User: The target is the carbamoylphosphate synthase large subunit from Solibacillus, possibly just one domain of it.

Target sequence: MPENGYDNYEVEAVLNTINRELAHKYIITELMIRTLERDRQHTEAFKMKDVMDKLFEQAIRKAKDELLALKNEMGKIGLRKQDEKKLDDTVTVYYFVQRGISDELRYMNYALRNHTMKEIERLLNIK

Starting minibinder: VPLNGYYSFDVEADPEEVIRDLRKLARRIEDDPRERARLVVSLREILPHYPDNPEFQEILRRVEQ

Backbone model:
Amino acid sequence: MPENGYDNYEVEAVLNTINRELAHKYIITELMIRTLERDRQHTEAFKMKDVMDKLFEQAIRKAKDELLALKNEMGKIGLRKQDEKKLDDTVTVYYFVQRGISDELRYMNYALRNHTMKEIERLLNIK
Amino acid sequence: VPLNGYYSFDVEADPEEVIRDLRKLARRIEDDPRERARLVVSLREILPHYPDNPEFQEILRRVEQ
């Protein structure tokens, strides 16, 4: 019965959950795009602003292609993002639905930042 | 890399940053049994990544109460 140690309590409804791995990929990819678009607005400060702007444009296009692929995958299983809410400085909650099943994905904000930075590093082939 | 937990953590982060944020979160949800149960699941998932930091075990014990 308590295979996870805590299934006996309020977590019984969570056993009817969405594809959380796919939702996670969507969340981080969306944040990656937001971060890149926000930082692109600051390329005006570079002496080589035209080159830097083109570099951001290429990165954003690649990230948007990845997001489109994720959206197509989500569509096949009826998964979609409903909303997101930053609760405070430590936690953000994402709301998803999959074929009538709702789920809430809670993230430590530091983890979102770290995952986003790692994903940008992957996108740009930086170690 | 957090898997199967209700709260997503990054276990490669500096333990001092994680502990600070965990204490703040534990305080915010102390009167919410459902959120406390969710945090307990996630803390048990990350504990093995911090074997030398007794603060994680201390936080878990307090949230379980």

Model: All structures and binding effects here are model predictions, so experiments could show something different.

User: What does S8I/L22A do to the binder? Ser8, in its opening loop, lies against target Tyr107 and makes backbone hydrogen bonds with Arg106 and Met108. Leu22, in the first helix, only grazes Met108.

Model: Predicted binding is stronger, and this design becomes the parent. Ile8 keeps the backbone bonds and packs along target Leu105, Arg106 and Tyr107, while Ala22 still grazes Met108. A larger nonpolar side chain probably covers this strand better, though the two substitutions share the credit.

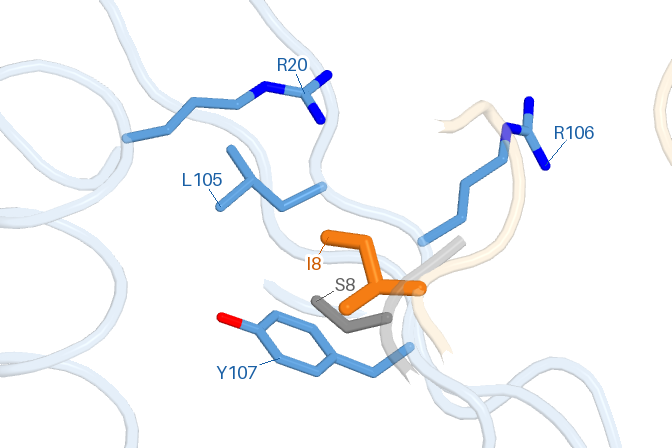
S8I near target Arg20, Leu105, Arg106 and Tyr107, with the old side chain gray, the new one orange and target residues blue. Each close-up shows one of several predicted models, with close polar atoms joined by dashes; the discussion ignores those that don't recur across predictions.

User: What about R28W/E35N? Arg28, in the first helix, forms a salt bridge with target Asp88, and Glu35, in the second, brushes Arg106.

Model: Computed binding goes down, so the parent stays. Trp28 rests on Asp88 but cannot pair with its charge, and Asn35 still brushes Arg106. Either lost charge could contribute.

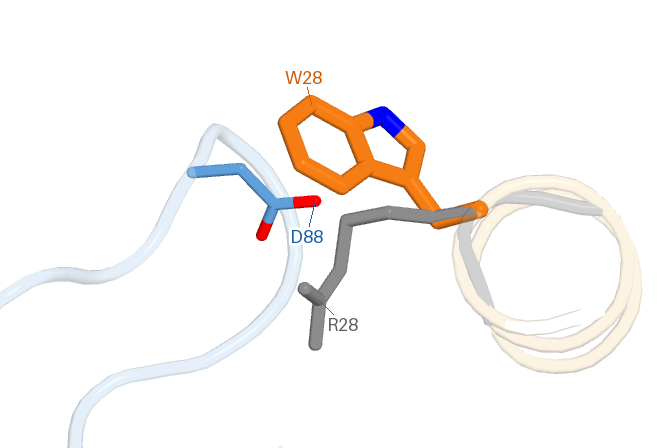
R28W beside target Asp88, with the old binder overlaid on the new pose.

User: And A13E/R28D? Ala13, in the loop, touches target Tyr110, and Arg28 pairs with Asp88.

Model: This design ranks worse than the parent. Glu13 makes no lasting contact, and Asp28 puts a negative charge beside target Asp88. Repulsion is a plausible cause, alongside the lost packing on Tyr110.

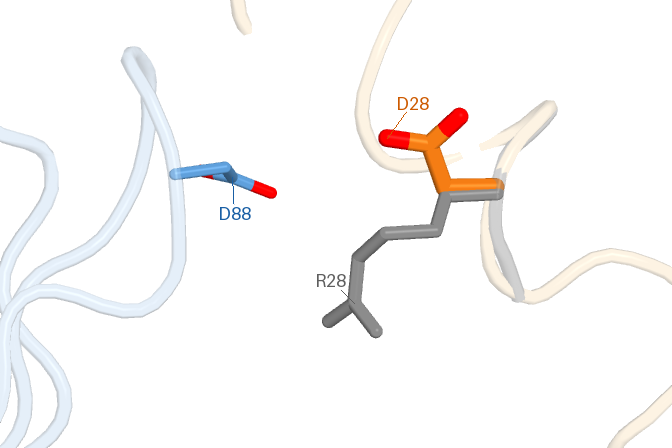
R28D beside target Asp88, with the old binder overlaid on the new pose.

User: How does I8V/E17D fare? Ile8 covers target Leu105 through Tyr107. Glu17, in the first helix, lies on Tyr110 and forms a salt bridge with Arg113.

Model: Predicted affinity falls sharply. Val8 retains the backbone bonds but packs only on Tyr107, while Asp17 loses the bridge and hardly reaches Tyr110. Each side chain is a carbon shorter, so lost reach may matter at either site.

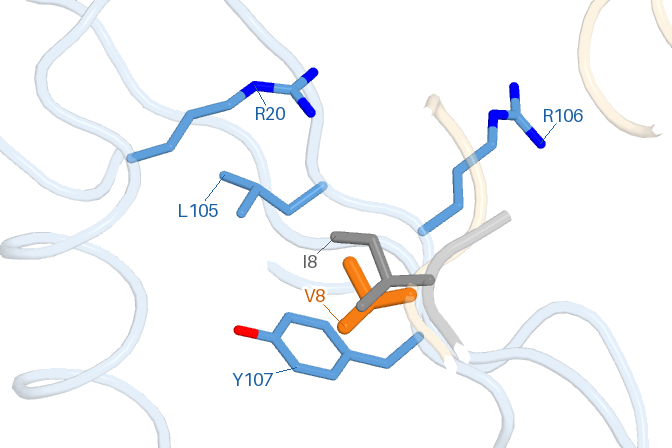
I8V near target Arg20, Leu105, Arg106 and Tyr107.

User: What happens with E35I/R38K, in the second helix? Glu35 skims target Arg106, and Arg38 sits near that same positive charge.

Model: Predicted binding is weaker. Ile35 has no stable contact, and Lys38 leaves the like charges close together. Elsewhere, binder Glu17 loses its bridge to Arg113. Removing the acid may leave the neighboring positive charges less well balanced.

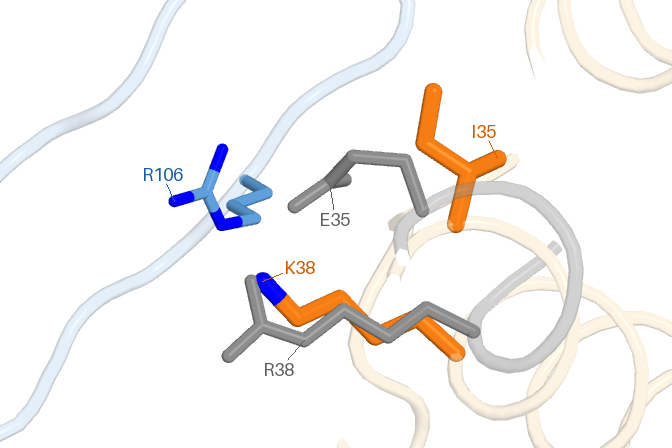
R38K and E35I near target Arg106.

User: What of I8L/L25F? Ile8 lines the target strand, and Leu25, in the first helix, packs against target Val91 and Met108.

Model: The ranking is about the same, and the parent is kept. Leu8 reproduces the isoleucine's contacts, while Phe25 keeps Val91 but loses Met108. Both sites seem to allow some change in nonpolar shape.

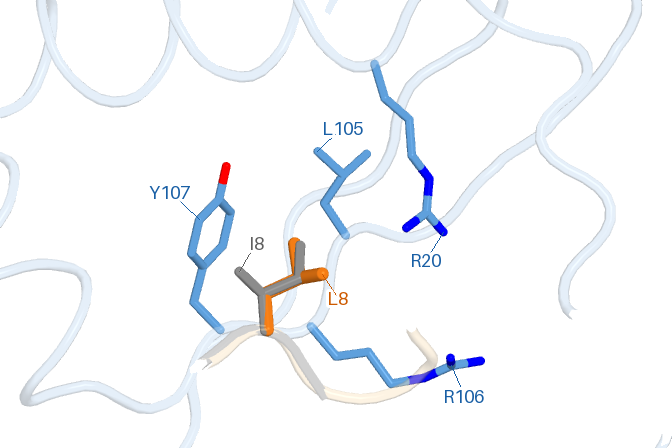
I8L near target Arg20, Leu105, Arg106 and Tyr107, with the old binder overlaid on the new pose.

User: And V18G/V40A? Val18, in the first helix, rests on target Tyr110. Val40, in the second, has no consistent target contact.

Model: Computed binding goes up, making this the new parent. Gly18 hardly touches Tyr110, binder Ala13 loses its contact there, and Ala40 makes none. Meanwhile, binder Asp21 gains packing on target Thr90, and Arg28 a hydrogen bond to it. Less bulk may let the helix settle differently, but the contacts don't clearly explain the gain.

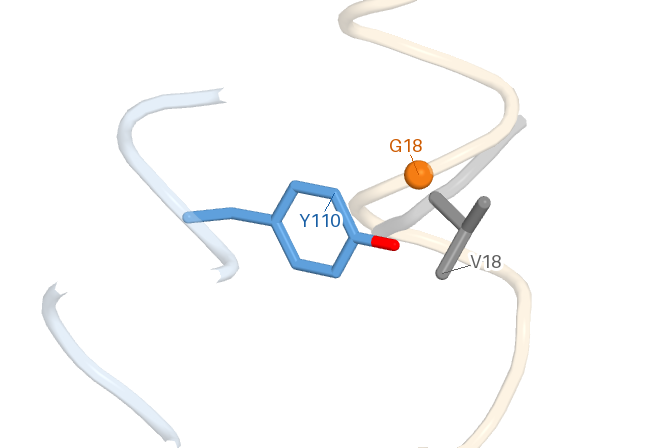
V18G beside target Tyr110, with the old binder overlaid on the new pose.

User: What does V1I/D21E do? Val1, at the binder's tip, touches target His115, and Asp21, in the first helix, touches Thr90.

Model: Predicted affinity holds roughly steady, so neither is carried forward. Ile1 adds target His24, while Glu21 trades Thr90 for Tyr110, and binder Lys24 also comes off Thr90. The gains and losses may cancel.

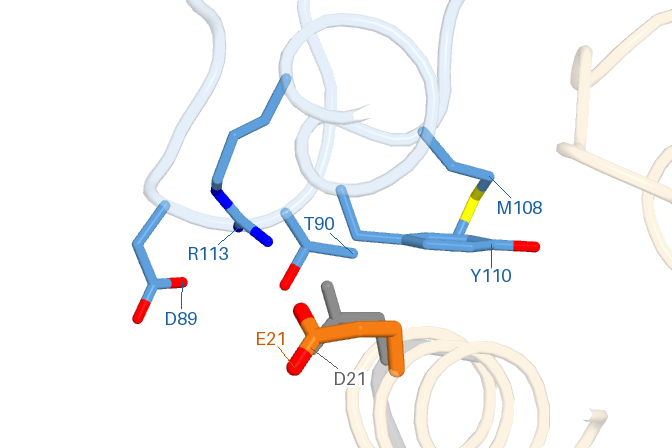
D21E among target Asp89, Thr90, Met108, Tyr110 and Arg113.

User: How about E17D/A22P? Glu17 contacts target Tyr110 and Arg113, and Ala22 lightly touches Met108.

Model: The design ranks far worse. No reliable pose emerges, so new contacts can't be described. Proline may disrupt the helix, since it lacks a backbone NH, but E17D is also suspect, having appeared in an earlier steep drop.

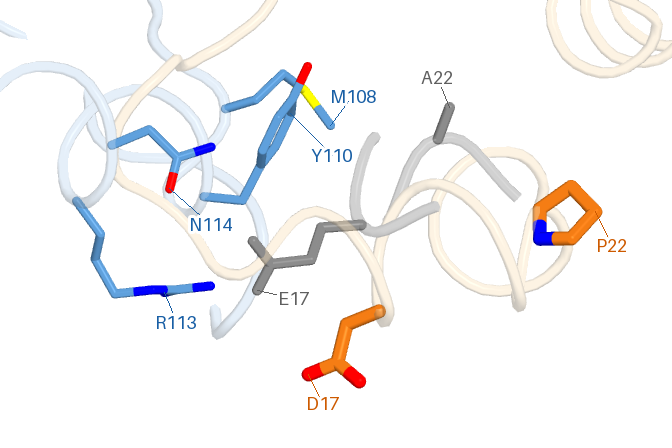
E17D and A22P near target Met108, Tyr110, Arg113 and Asn114, with the variant overlaid on the parent's pose.

User: And L3I/R28V? Leu3, in the loop, packs on target Arg20, Glu21 and His24, with a backbone bond to Arg20. Arg28 now bridges Asp88 and Asp89 and hydrogen-bonds to Thr90.

Model: Computed binding is essentially unchanged, and the parent stands. Ile3 keeps the leucine's contacts. Val28 only brushes Asp88, and binder Lys24 loses its bridge to Asp89. These salt bridges therefore look dispensable here, which cautions against blaming the drop with R28W/E35N on a lost bridge alone.

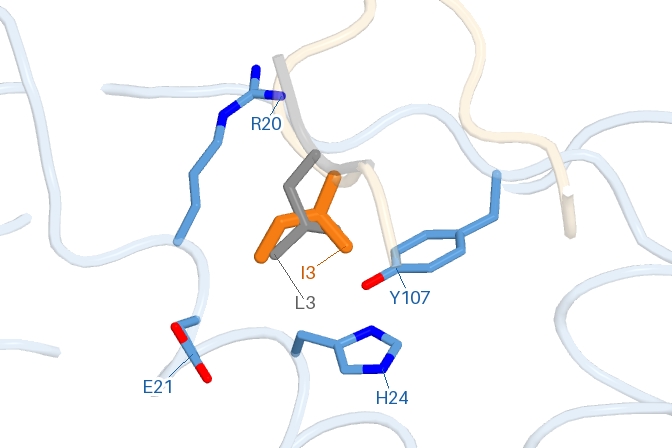
L3I near target Arg20, Glu21, His24 and Tyr107.

User: What comes of D21H/P33F? Asp21 lies against target Thr90, and Pro33, in the second helix, has no regular target partner.

Model: Predicted affinity falls. His21 touches both Thr90 and Tyr110, Phe33 finds no partner, and binder Arg28 loses its bridge to Asp89. The contacts give no clear reason, though replacing a proline near the start of a helix could unsettle the fold.

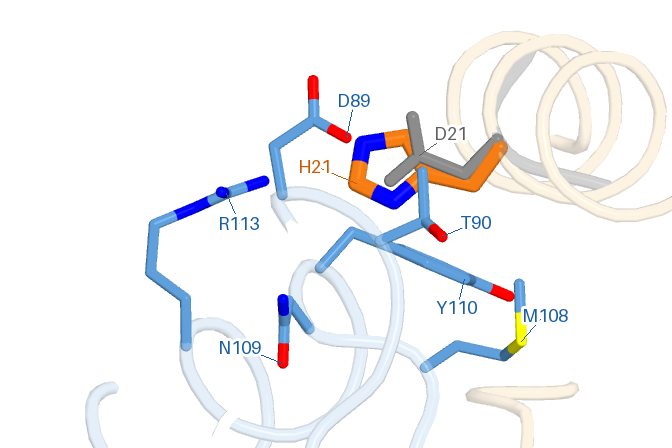
D21H near target Asp89, Thr90, Met108, Tyr110 and Arg113.

User: What about L3F/Y7L, both in the loop? Leu3 sits on target Arg20, Glu21 and His24, and Tyr7 on Val91, Arg106 and Met108.

Model: Here predicted binding is weaker. Both new residues keep those contacts and Leu7 adds Tyr107, but binder Leu25 comes off Met108. An aromatic ring at position 7 may fit between the target's arginine and nonpolar residues better, although Phe3 could also be responsible.

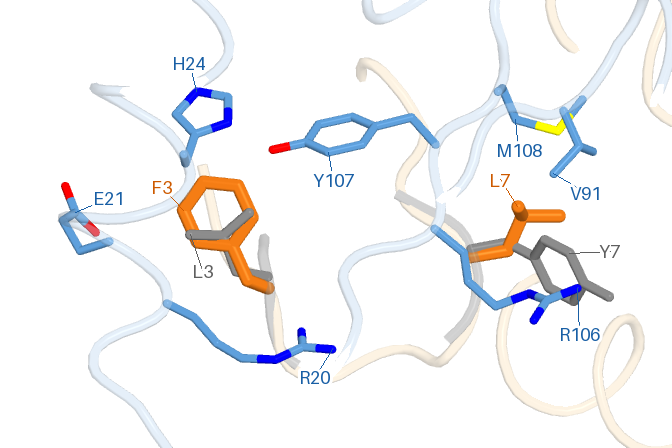
L3F and Y7L near target Arg20, Glu21, His24, Val91, Arg106 and Met108.

User: And D21L/R34D? Asp21 touches target Thr90, while Arg34, in the second helix, makes no sustained contact.

Model: It ranks worse than the parent. Leu21 reaches Thr90 and Tyr110, binder Lys24 leaves Thr90, and Asp34 stays unengaged. Reaching Tyr110 from position 21 seems insufficient, though the charge reversal at 34 may carry its own cost.

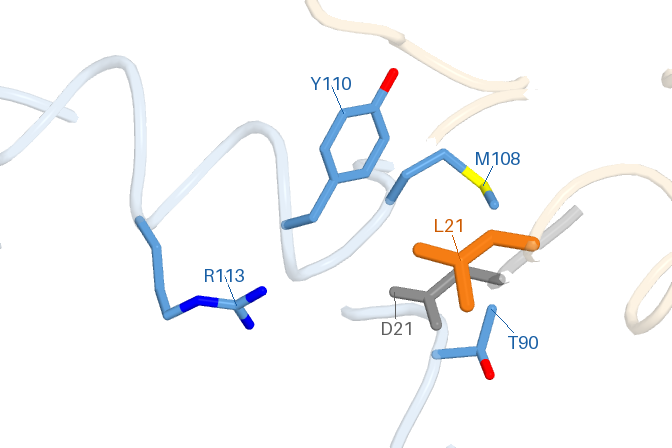
D21L among target Thr90, Met108, Tyr110 and Arg113.

User: How does N4Y/I8L compare? Asn4, in the loop, grazes target Arg20, and Ile8 covers Leu105 through Tyr107.

Model: Predicted binding is much the same, so the parent remains. Tyr4 finds no lasting contact, and binder Asp10 loses its hydrogen bond to target Asn114. Leu8 again matches the isoleucine's contacts, suggesting that either suits the strand.

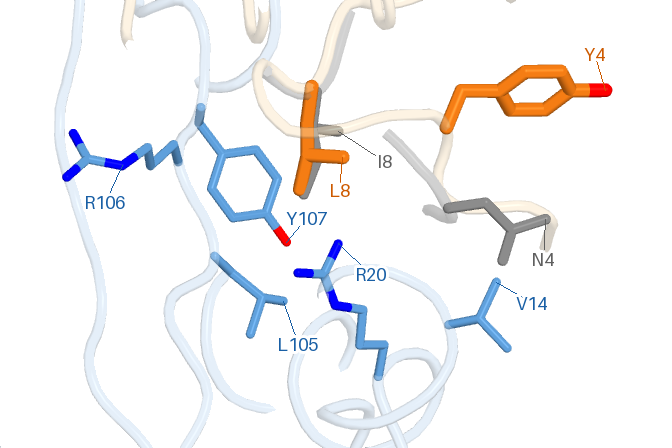
I8L and N4Y near target Val14, Arg20, Leu105, Arg106 and Tyr107.

User: What does Y6T/A22E bring? Tyr6, in the loop, only skims target Arg106, and Ala22 does the same with Met108.

Model: Computed binding goes down steeply. Thr6 still skims Arg106, and Glu22 hydrogen-bonds to Tyr110. The binder's tip rearranges, with Val1 leaving target His115 and Leu3 leaving Glu21 and His24. A charge near nonpolar Met108 may be costly, or threonine may alter the loop's shape.

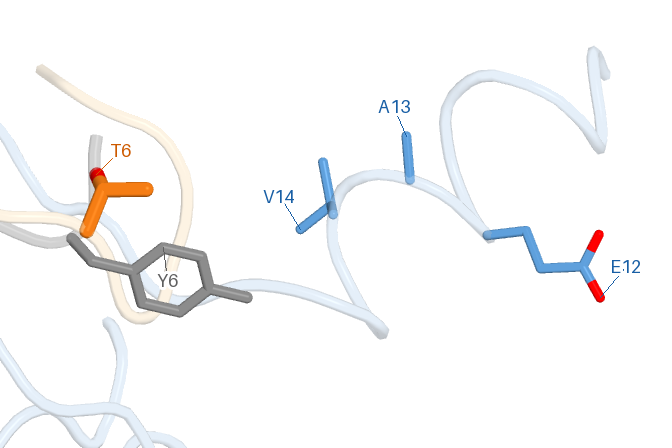
Y6T near target Glu12, Ala13 and Val14.

User: And L3F/Y6W? Leu3 packs on target Arg20, Glu21 and His24, and Tyr6 has its slight contact with Arg106.

Model: Predicted affinity hardly moves, and neither substitution is kept. Both rings preserve the old contacts, though binder Val1 leaves target His115. Since Phe3 appears tolerated, Y7L becomes the likelier cause of the drop with L3F/Y7L.

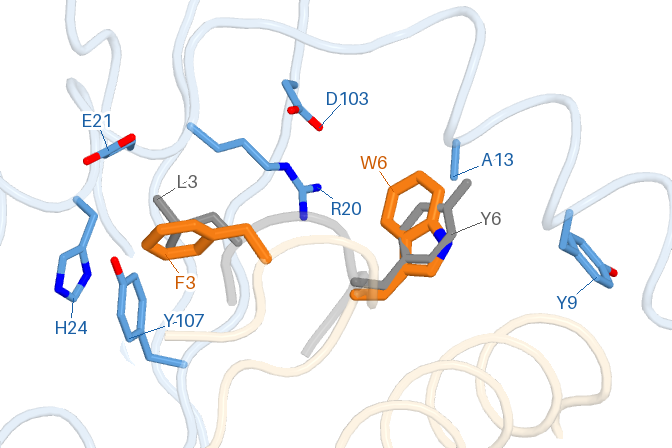
L3F and Y6W near target Tyr9, Ala13, Arg20, Glu21, His24, Asp103 and Tyr107.

User: What happens with F9Y/D21E? Phe9, in the loop, packs against target Met108 and Tyr110, and Asp21 against Thr90.

Model: Predicted binding is much weaker. The pose shifts, Tyr9 only grazes target Ala111 and His115, and Glu21 moves to Tyr110. D21E appeared earlier without harm, which points toward F9Y. The added hydroxyl probably fits poorly in a snug nonpolar site.

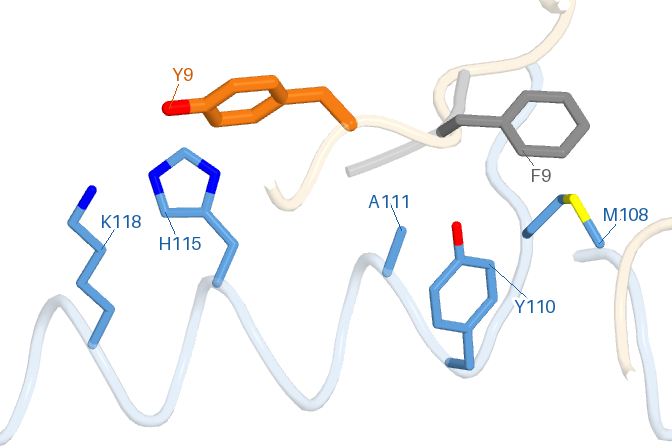
F9Y near target Met108, Tyr110, Ala111, His115 and Lys118.

User: How about Y6R/D21P? Tyr6 brushes target Arg106, and Asp21 rests on Thr90.

Model: Predicted affinity rises, and this design takes over as the parent. Arg6 still just brushes Arg106, while Pro21 packs on Thr90 and Tyr110. Binder Glu17 gains a hydrogen bond to target Asn114, though Val1 and Leu3 lose some packing. Histidine and leucine at 21 touched the same residues in worse-ranking designs, so the contacts don't explain the gain. Proline's compact shape may help, or Arg6 may.

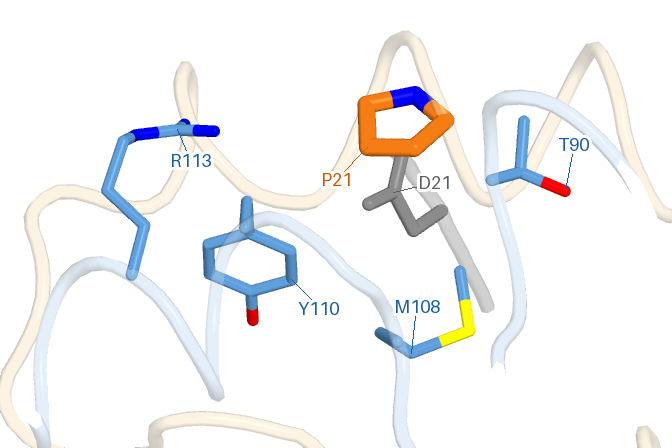
D21P among target Thr90, Met108, Tyr110 and Arg113.

User: And F9S/K24H? Phe9 lies on target Met108 and Tyr110. Lys24, in the first helix, touches Thr90 and forms a salt bridge with Asp89.

Model: Computed binding goes down sharply, with no trustworthy pose from which to read contacts. Serine removes the ring, and histidine is mostly uncharged. Losing the lysine's bridge was tolerated with L3I/R28V, so Phe9 is likely the greater loss.

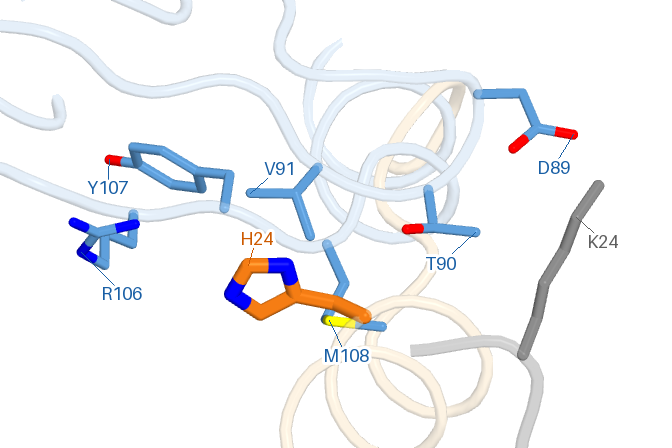
K24H near target Asp89, Thr90, Val91, Arg106 and Met108, with the variant overlaid on the parent's pose.

User: Which design ranks best overall?

Model: The one carrying Y6R/S8I/V18G/D21P/L22A/V40A. It ranks far better than the start, and its interface is predicted with confidence.

Final sequence: VPLNGRYIFDVEADPEEGIRPARKLARRIEDDPRERARLAVSLREILPHYPDNPEFQEILRRVEQ

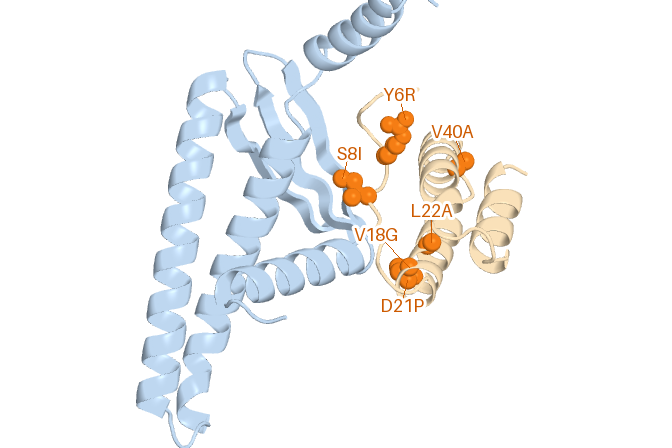
The final complex, with the target pale blue, the binder pale orange and side chains that differ from the start as orange spheres.

User: What does this target want from a binder?

Model: The predictions favor a loop running along the target's Leu105 to Met108 strand, with backbone hydrogen bonds and isoleucine or leucine at binder position 8. On either side, they favor tyrosine at 7, over target Val91, Arg106 and Met108, and phenylalanine at 9, against Met108 and Tyr110. Binder Asp10 and Glu12 pair with target Lys118, though neither was varied.

In the first helix, they favor glutamate at 17 to reach target Tyr110 and Asn114, and a large nonpolar residue at 25 against Val91. The best design has compact residues at 18, 21 and 22. Binder Lys24 and Arg28 complement target Asp88 and Asp89, but their salt bridges seem secondary.

The predictions argue against tyrosine or serine at binder position 9, leucine at 7, aspartate at 17 or 28, and proline or glutamate at 22. Every substitution came paired with another, so these preferences are inferences, best supported at positions 8, 9 and 17.